# Side-chain chemistry in a minibinder for RecO

The target is the DNA repair protein RecO from Verrucomicrobiota.

Target sequence: METTNAILLRKRKLSDTSLIVSWCTESLGCIETVARGARRPKSVFAGKLDLFFEVEIQIKRSRKSNLHTLTEAVLRNPFAGIREDYLRTQAASYFVQWLELSTEPEHPAPELFHLLQRAFGFLDREKASARAVRHFEAELARLTGVHDAAILRSDPAAALAGLFGRMPRGRAALLKALA

Starting binder sequence: SEDEELIEIVIYQLRFNDPGSAAVFYMHMIEAFQEDPELHKEFYEYLKKDKKERKKIVKILELIKKNEELKELAIENYGEEVYEIALKFLKELQ

In silico complex, binder last:
């Protein structure tokens, strides 16, 4: 059994009663878990499993696969403000896309978890803006190996794309909506 | 063609381990069958009820079986044992 703080990145149906949930975790990297019974009305997970929620999770690690078992969940922060505004939801989804592109599964990166946590804290309280997007990109680029301050100021997204070989699909639409 | 377009999409998904993609999701599920027969049964029963999802996974697995680059990517990412489990699961769905 392992316990970590985590942010819920994605959820998908496994069956009529269960979910597969993807997490960015503070100590275990990005992981996937089966949440058995999570779709039942009386689930022990009721109210705790939704996009962008910060949750303290307990898991049972699989020996041979990337799919672990979610055993406990304690909601820490729903970041409810993200849902009050479509642009904040869109920005949060974009940040998740970058984080997923910049990590390997199950590779611990507490600094990336903390970046996402701070970014969601900002979006919980503040409206999304192009400046906030560029700030996130610059911080992610710095944390993933870009040290040139001029590059970080001028075009951090291009530097990230160079490192990881692609750009999140939602960037153009998000920036257009923020203009 | 439609198959060529889908092959390019699935190549992209597997090459980049694209976390939001169907191909990666299906392969992760199949990988887990090794240690979790209840997961295998639960997912199989779900696919019996959801013809649209069943058609989608069948098509993707058929392409991975037939296309050499997709087969190589699947084996590189998940190993030969998981690839063989995927082929067995394809047979179960048909």
């Amino acid at each position: 059994m392992e316990t970590t703080n985590a942010i819920l990145l994605r959820k998908r149906k496994l069956s009529d009663t269960s979910l597969i949930v993807s997490w960015c975790t503070e100590s275990l990297g990005c992981i996937e878990t089966v949440a058995r019974g999570a779709r039942r009305p009386k689930s022990v997970f009721a109210g705790k499993l939704d996009l962008f929620f910060e949750v303290e999770i307990q898991i049972k690690r699989s020996r041979k696969s990337n799919l672990h078992t979610l055993t406990e969940a304690v909601l820490r922060n729903p970041f409810a403000g993200i849902r009050e505004d479509y642009l904040r939801t869109q920005a949060a989804s974009y940040f998740v896309q970058w984080l997923e592109l910049s990590t390997e599964p199950e590779h611990p990166a507490p600094e990336l978890f903390h970046l996402l946590q701070r970014a969601f804290g900002f979006l919980d309280r503040e409206k999304a803006s192009a400046r906030a997007v560029r700030h996130f990109e610059a911080e992610l680029a710095r944390l993933t190996g870009v040290h040139d301050a001029a590059i970080l100021r001028s075009d951090p997204a291009a530097a990230l794309a160079g490192l990881f070989g692609r750009m999140p699909r939602g960037r153009a639409a998000l920036l257009k909506a923020l203009a | 063609s439609e198959d060529e377009e889908l092959i390019e999409i699935v190549i992209y998904q597997l090459r980049f381990n694209d976390p939001g993609s169907a191909a990666v999701f299906y392969m992760h599920m199949i990988e887990a069958f090794q240690e979790d027969p209840e997961l295998h049964k639960e997912f199989y029963e779900y696919l019996k009820k959801d013809k649209k999802e069943r058609k989608k996974i069948v098509k993707i697995l058929e392409l991975i079986k037939k296309n050499e680059e997709l087969k190589e990517l699947a084996i590189e990412n998940y190993g030969e044992e998981v690839y063989e489990i995927a082929l067995k699961f394809l047979k179960e769905l048909q």

All structures and binding effects here come from computation, not experiment.

## The binder's Pro19 loop and Glu42

The first variant combines P19Y and E42V and, by the model, is far less likely to bind than the starting design, our initial reference. In that design, the binder's loop residue Pro19 rests against target Glu100. Glu42, on binder helix 3, hydrogen-bonds to target Ser15 and Ser18 and forms a salt bridge with target Arg36. Valine cannot make these polar bonds, but the variant has no reliable placement, and the two effects cannot be separated.

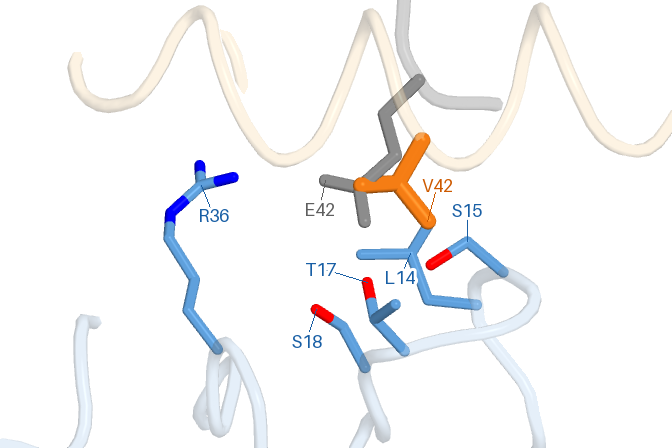
E42V overlaid on the reference complex near target Ser15, Ser18 and Arg36, with the old side chain gray, the new one orange and target residues blue. Throughout, dashed lines are the polar contacts of just the one model drawn; the text counts only contacts that most of the models share.

P19D alone is also predicted to bind much more weakly, and it yields no dependable complex. Aspartate would put a negative charge beside target Glu100 and remove proline's restraint on the loop. Either could explain the loss.

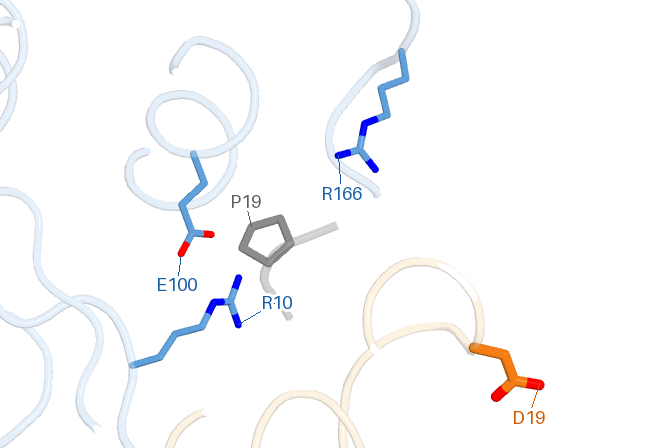
P19D overlaid on the reference complex, with target Arg10, Glu100 and Arg166.

E42D is expected to reduce affinity. The shorter acid keeps the salt bridge to target Arg36 but loses the hydrogen bonds to target Ser15 and Ser18, along with the packing against Leu14 and Ser15. Charge alone appears insufficient: the carboxylate must also reach this target loop.

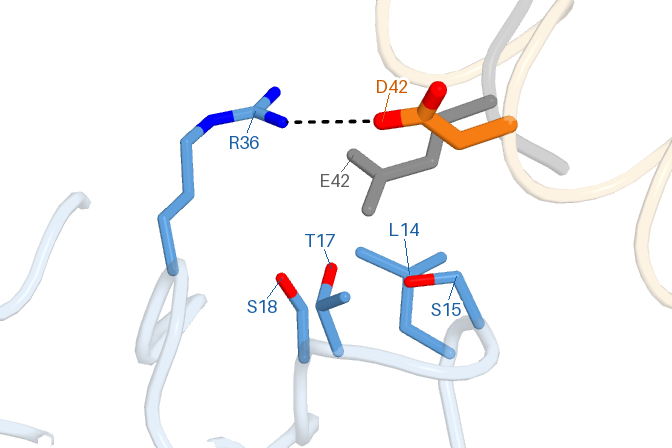
E42D beside target Leu14, Ser15, Ser18 and Arg36.

## Binder helices 2 and 3

E35D, on helix 2, is predicted to bind more tightly and becomes the reference. Like glutamate, Asp35 hydrogen-bonds to target Ser62 and the backbone of Arg63 and Lys64, and it adds a bond to the backbone of target Ser65. The shortening that hurts at position 42 seems to seat the carboxylate better in this loop.

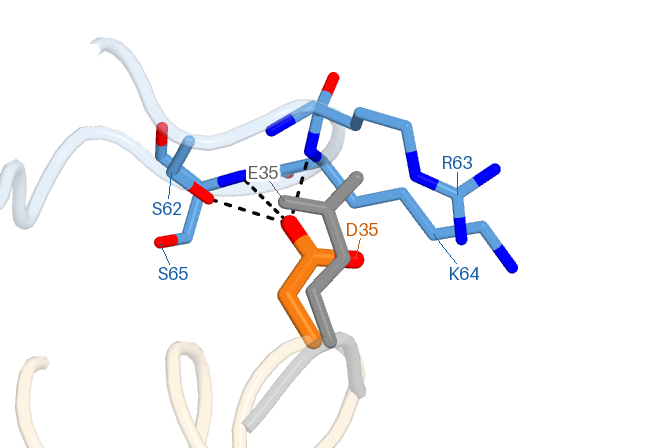
E35D at the target loop from Ser62 to Ser65.

With F25A, the design is expected to be a much weaker binder. Phe25, also on helix 2, lies against target Arg12 and Ile20, while the alanine variant finds no convincing docked position. A methyl group probably cannot cover the nonpolar surface offered by isoleucine and the stem of arginine.

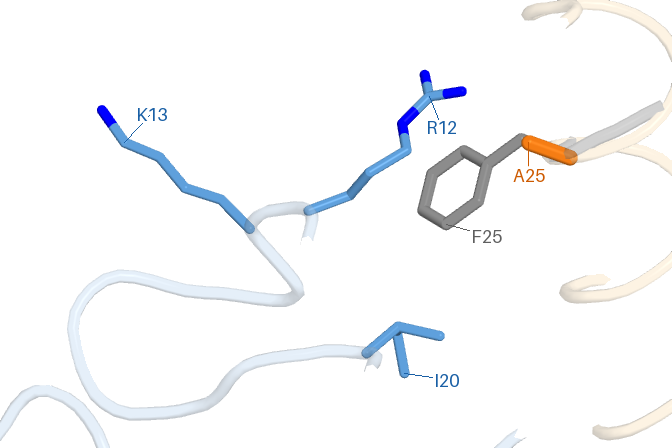
F25A superimposed on the reference complex, with target Arg12, Lys13 and Ile20.

L39R makes binding far less likely, by the model. Leu39 on helix 3 sits against target Leu14 and Leu67. No trustworthy complex emerges with arginine, plausibly because a long, charged side chain is costly to bury against two leucines.

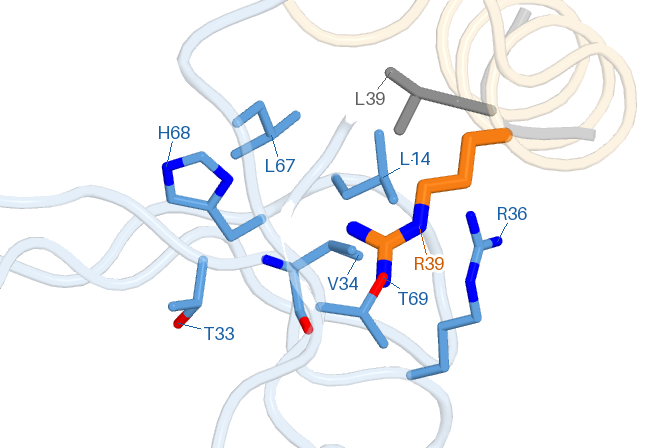
L39R superimposed on the reference complex, near target Leu14, Arg36 and Leu67.

Together, E42Q and K49N are expected to reduce affinity sharply. In the reference, binder Glu42 bonds to target Ser15, Thr17, Ser18 and Arg36, and binder Lys49 pairs with target Asp16. Neutral amides can form hydrogen bonds but not salt bridges, which may be why this variant cannot be placed reliably. Each mutation's share is unknown.

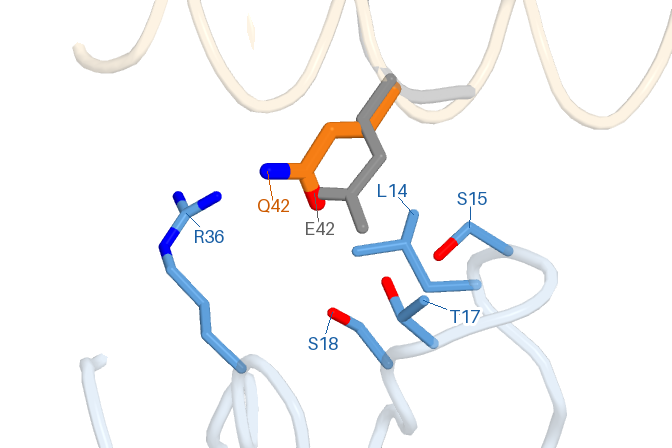
E42Q overlaid on the reference complex, with target Ser15, Thr17, Ser18 and Arg36.

The pair M29V and F43W is expected to enhance affinity, and both join Asp35 in the reference. Binder Met29 lies against target Leu14 and Ile20, whereas Val29 only grazes Leu14; Trp43 retains phenylalanine's contact with that leucine. Elsewhere, binder Gln34 now meets target Lys64, and binder Tyr46 hydrogen-bonds to target Lys13. In exchange, binder Asp35, Leu39 and Glu42 lose their respective contacts with target Ser65, Leu67 and Leu14. The interface seems to resettle, and neither mutation can take sole credit.

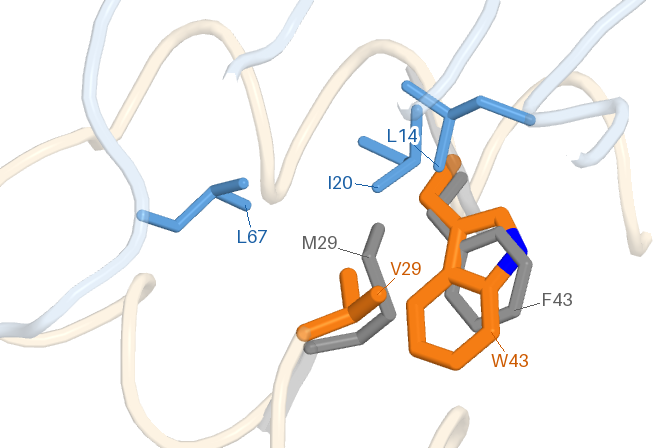
M29V and F43W around target Leu14, Ile20 and Leu67.

## Binder helix 1 and target Arg166

A variant carrying Y12D and F16E is predicted to bind more weakly. Binder Tyr12 hydrogen-bonds to target Arg166, but Asp12 makes no lasting contact. Glu16 keeps phenylalanine's packing against that arginine and adds a salt bridge, while binder Pro19 loses touch with target Glu100. A new charge pair does not guarantee a net gain.

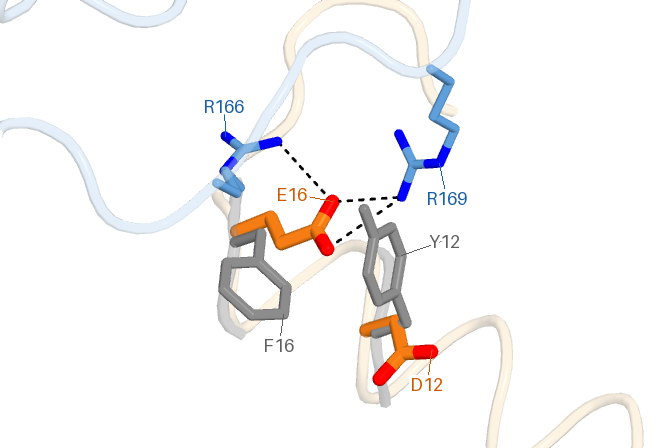
Y12D and F16E beside target Arg166 and Arg169.

## Around target Leu14 and Ser15

E42L is expected to give a far weaker binder. Leucine cannot replace the hydrogen bonds to target Ser15, Thr17 and Ser18, and the binder shifts, leaving Leu42 brushing target Glu84. Binder Tyr12 gains contact with target Arg169, but the salt bridges from binder Asp18 to that arginine and from binder Lys49 to target Asp16 disappear. Glu42 thus appears to help position the whole binder.

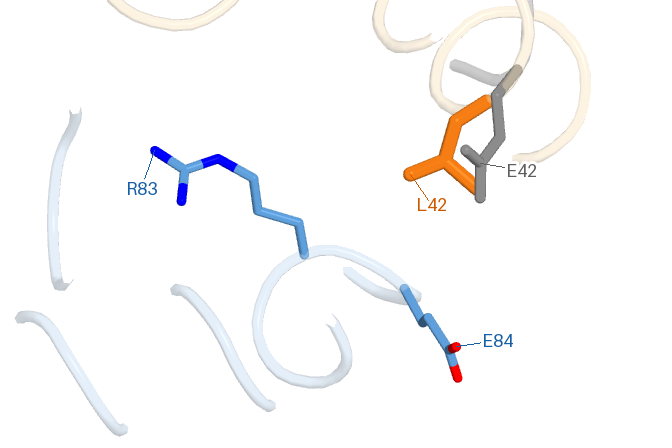
E42L near target Arg83 and Glu84, with the reference binder laid onto the variant's position.

Combining F25Y with W43Y leaves predicted affinity about the same, so the reference stands. Tyr25 preserves the packing against target Arg12 and Ile20 and adds a hydrogen bond to the backbone of target Lys13. Tyr43 stays on target Leu14, binder Val29 settles against it too, and binder Glu53 pairs with target Arg12. These aromatic exchanges seem tolerated, though the extra contacts bring no evident benefit.

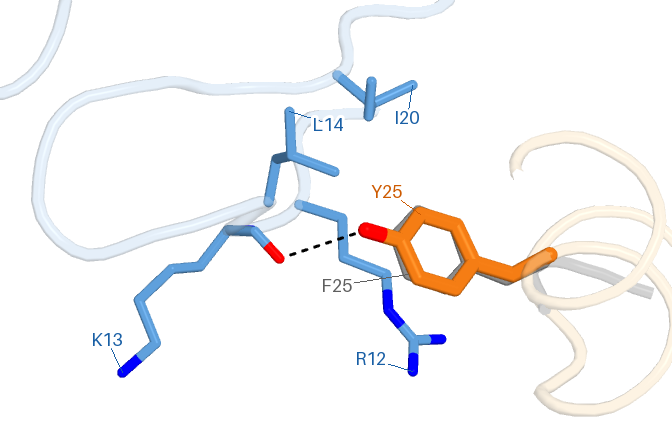
F25Y with target Arg12, Lys13, Leu14 and Ile20.

W43S is predicted to weaken binding greatly. Tryptophan rests on target Leu14, which serine hardly reaches. The hydrogen bond from binder Tyr46 to target Lys13 also goes, as does the salt bridge from binder Asp18 to target Arg169. Nonpolar bulk here probably supports more than its own contact.

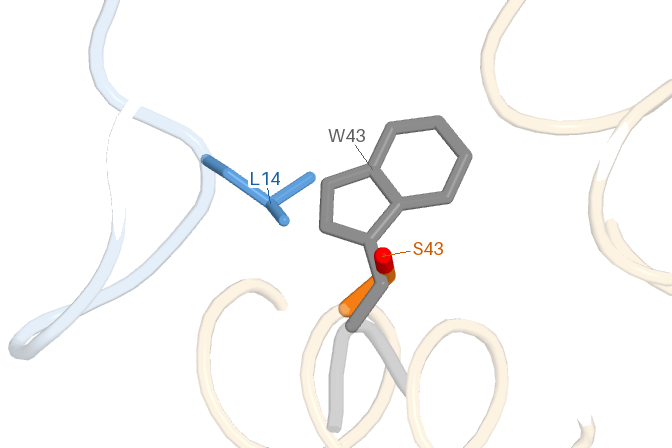
W43S beside target Leu14.

By the model, E31M with E42A is much less likely to bind. In the reference, binder Glu31 touches target Ser65, and Glu42 holds the target's Ser15 loop. The variant has no credible bound arrangement. Losing the carboxylate at 42 is a likely cause, given the single mutations there, although Met31 may contribute.

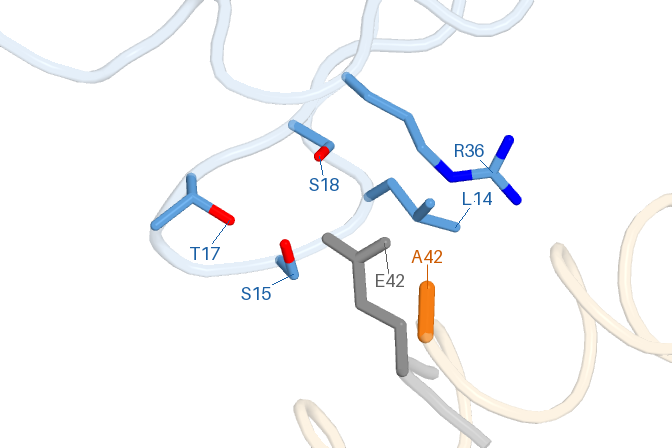
E42A superimposed on the reference complex, with target Ser15, Thr17 and Ser18.

## Near target Glu100 and Arg166

P19Y on its own is expected to reduce affinity substantially. Tyr19 makes a backbone hydrogen bond to target Arg12 but gives up proline's packing against target Glu100, and binder Asp18 loses its salt bridge to target Arg169. Since both an acid and an aromatic ring fare badly here, proline's compact, rigid shape may be what matters.

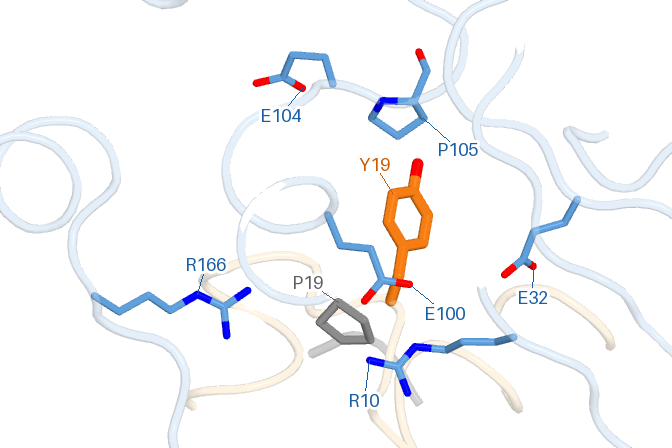
P19Y among target Arg10, Glu100, Pro105 and Arg166.

Y12E makes little difference to predicted binding and is not kept. Tyrosine's hydrogen bond to target Arg166 gives way to a glancing contact, so that bond seems dispensable. This casts suspicion on F16E in the earlier helix 1 pair, but Asp12 need not behave like Glu12.

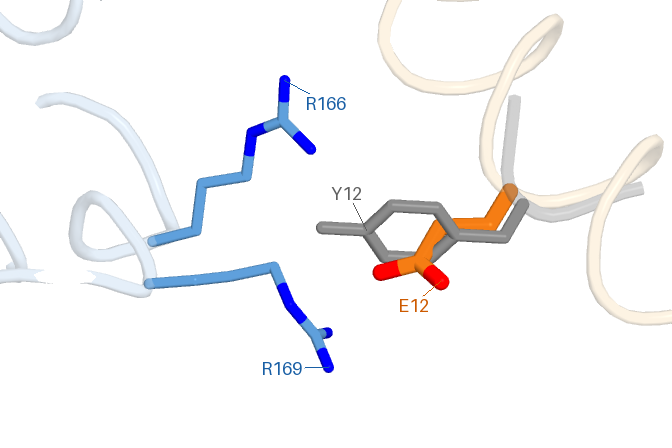
Y12E next to target Arg166 and Arg169.

## The target surface at Leu14 and Arg12

L39W is predicted to bind far more weakly. Binder Leu39 contacts target Leu14 in the reference, and with tryptophan no well-defined complex is found. Hydrophobicity is apparently not enough: tryptophan and arginine may both be too large for this space.

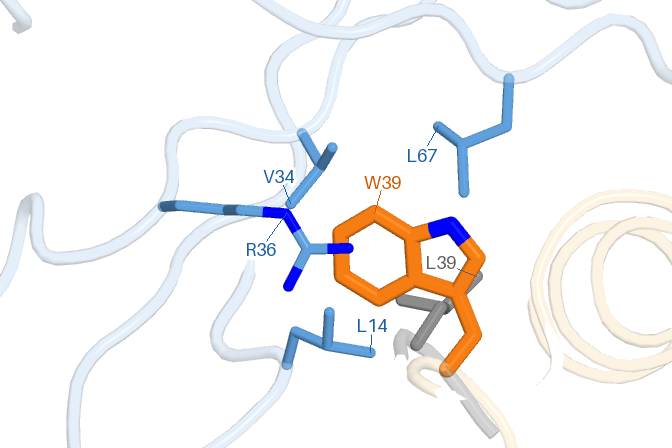
L39W overlaid on the reference complex, with target Leu14, Val34, Arg36 and Leu67.

W43M is about as likely to bind as the reference, by the model, and Trp43 stays. Methionine maintains the contact with target Leu14, and binder Val29 packs more closely against the same residue. Position 43 seems to need a sizeable nonpolar surface, with or without a ring.

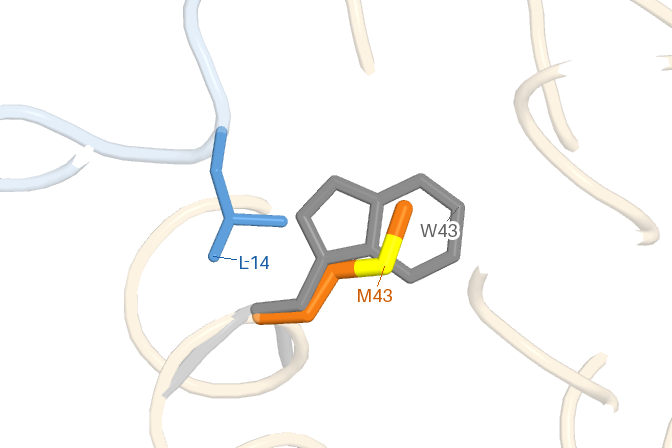
W43M beside target Leu14.

A22D, on helix 2, is expected to make a stronger binder and enters the reference. Alanine only skims target Arg12, whereas aspartate forms a salt bridge with it. Glu53 on binder helix 4 also pairs with that arginine, and binder Val29 gains packing against target Leu14. The benefit plausibly comes from complementing a positive charge without sacrificing a substantial contact.

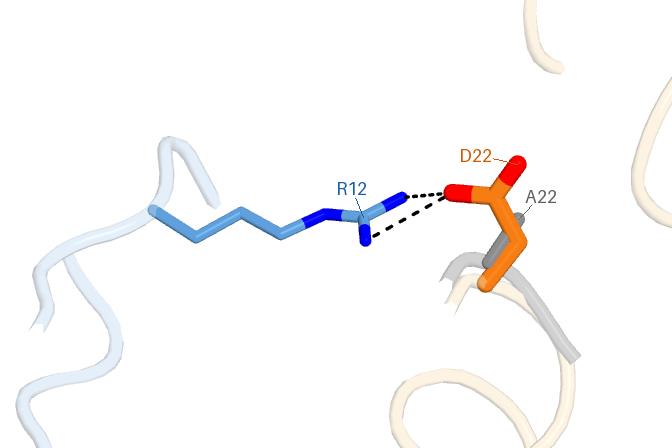
A22D beside target Arg12.

## The interface as a whole

The best design carries A22D, M29V, E35D and F43W, and it is predicted to bind far more tightly than the start, with a confidently modelled interface.

Final binder sequence: SEDEELIEIVIYQLRFNDPGSDAVFYMHVIEAFQDDPELHKEWYEYLKKDKKERKKIVKILELIKKNEELKELAIENYGEEVYEIALKFLKELQ

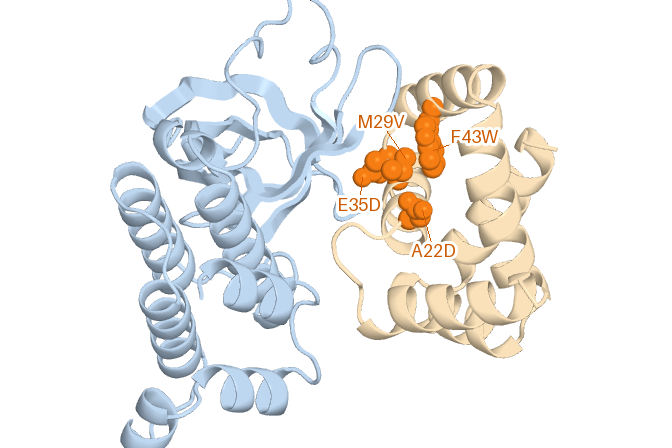
The final complex, with the target pale blue, the binder pale orange and the side chains that differ from the start as orange spheres.

The predictions favor a nonpolar center over target Leu14 and Ile20. On the binder, that means an aromatic ring at 25, leucine at 39 and a large, mostly hydrophobic residue at 43, accompanied in the best design by valine at 29. They also favor keeping Pro19 against target Glu100.

Around that center, they favor binder acids of particular lengths: glutamate at 42 for target Ser15, Thr17 and Ser18, aspartate at 35 for the target's Ser62 loop, and aspartate at 22 for target Arg12. Position 12 accepts tyrosine or glutamate. The changes to avoid, by the model, are small residues at 25 or 43, oversized ones at 39, acids at both 12 and 16, replacement of Pro19, and shortening or neutralizing Glu42.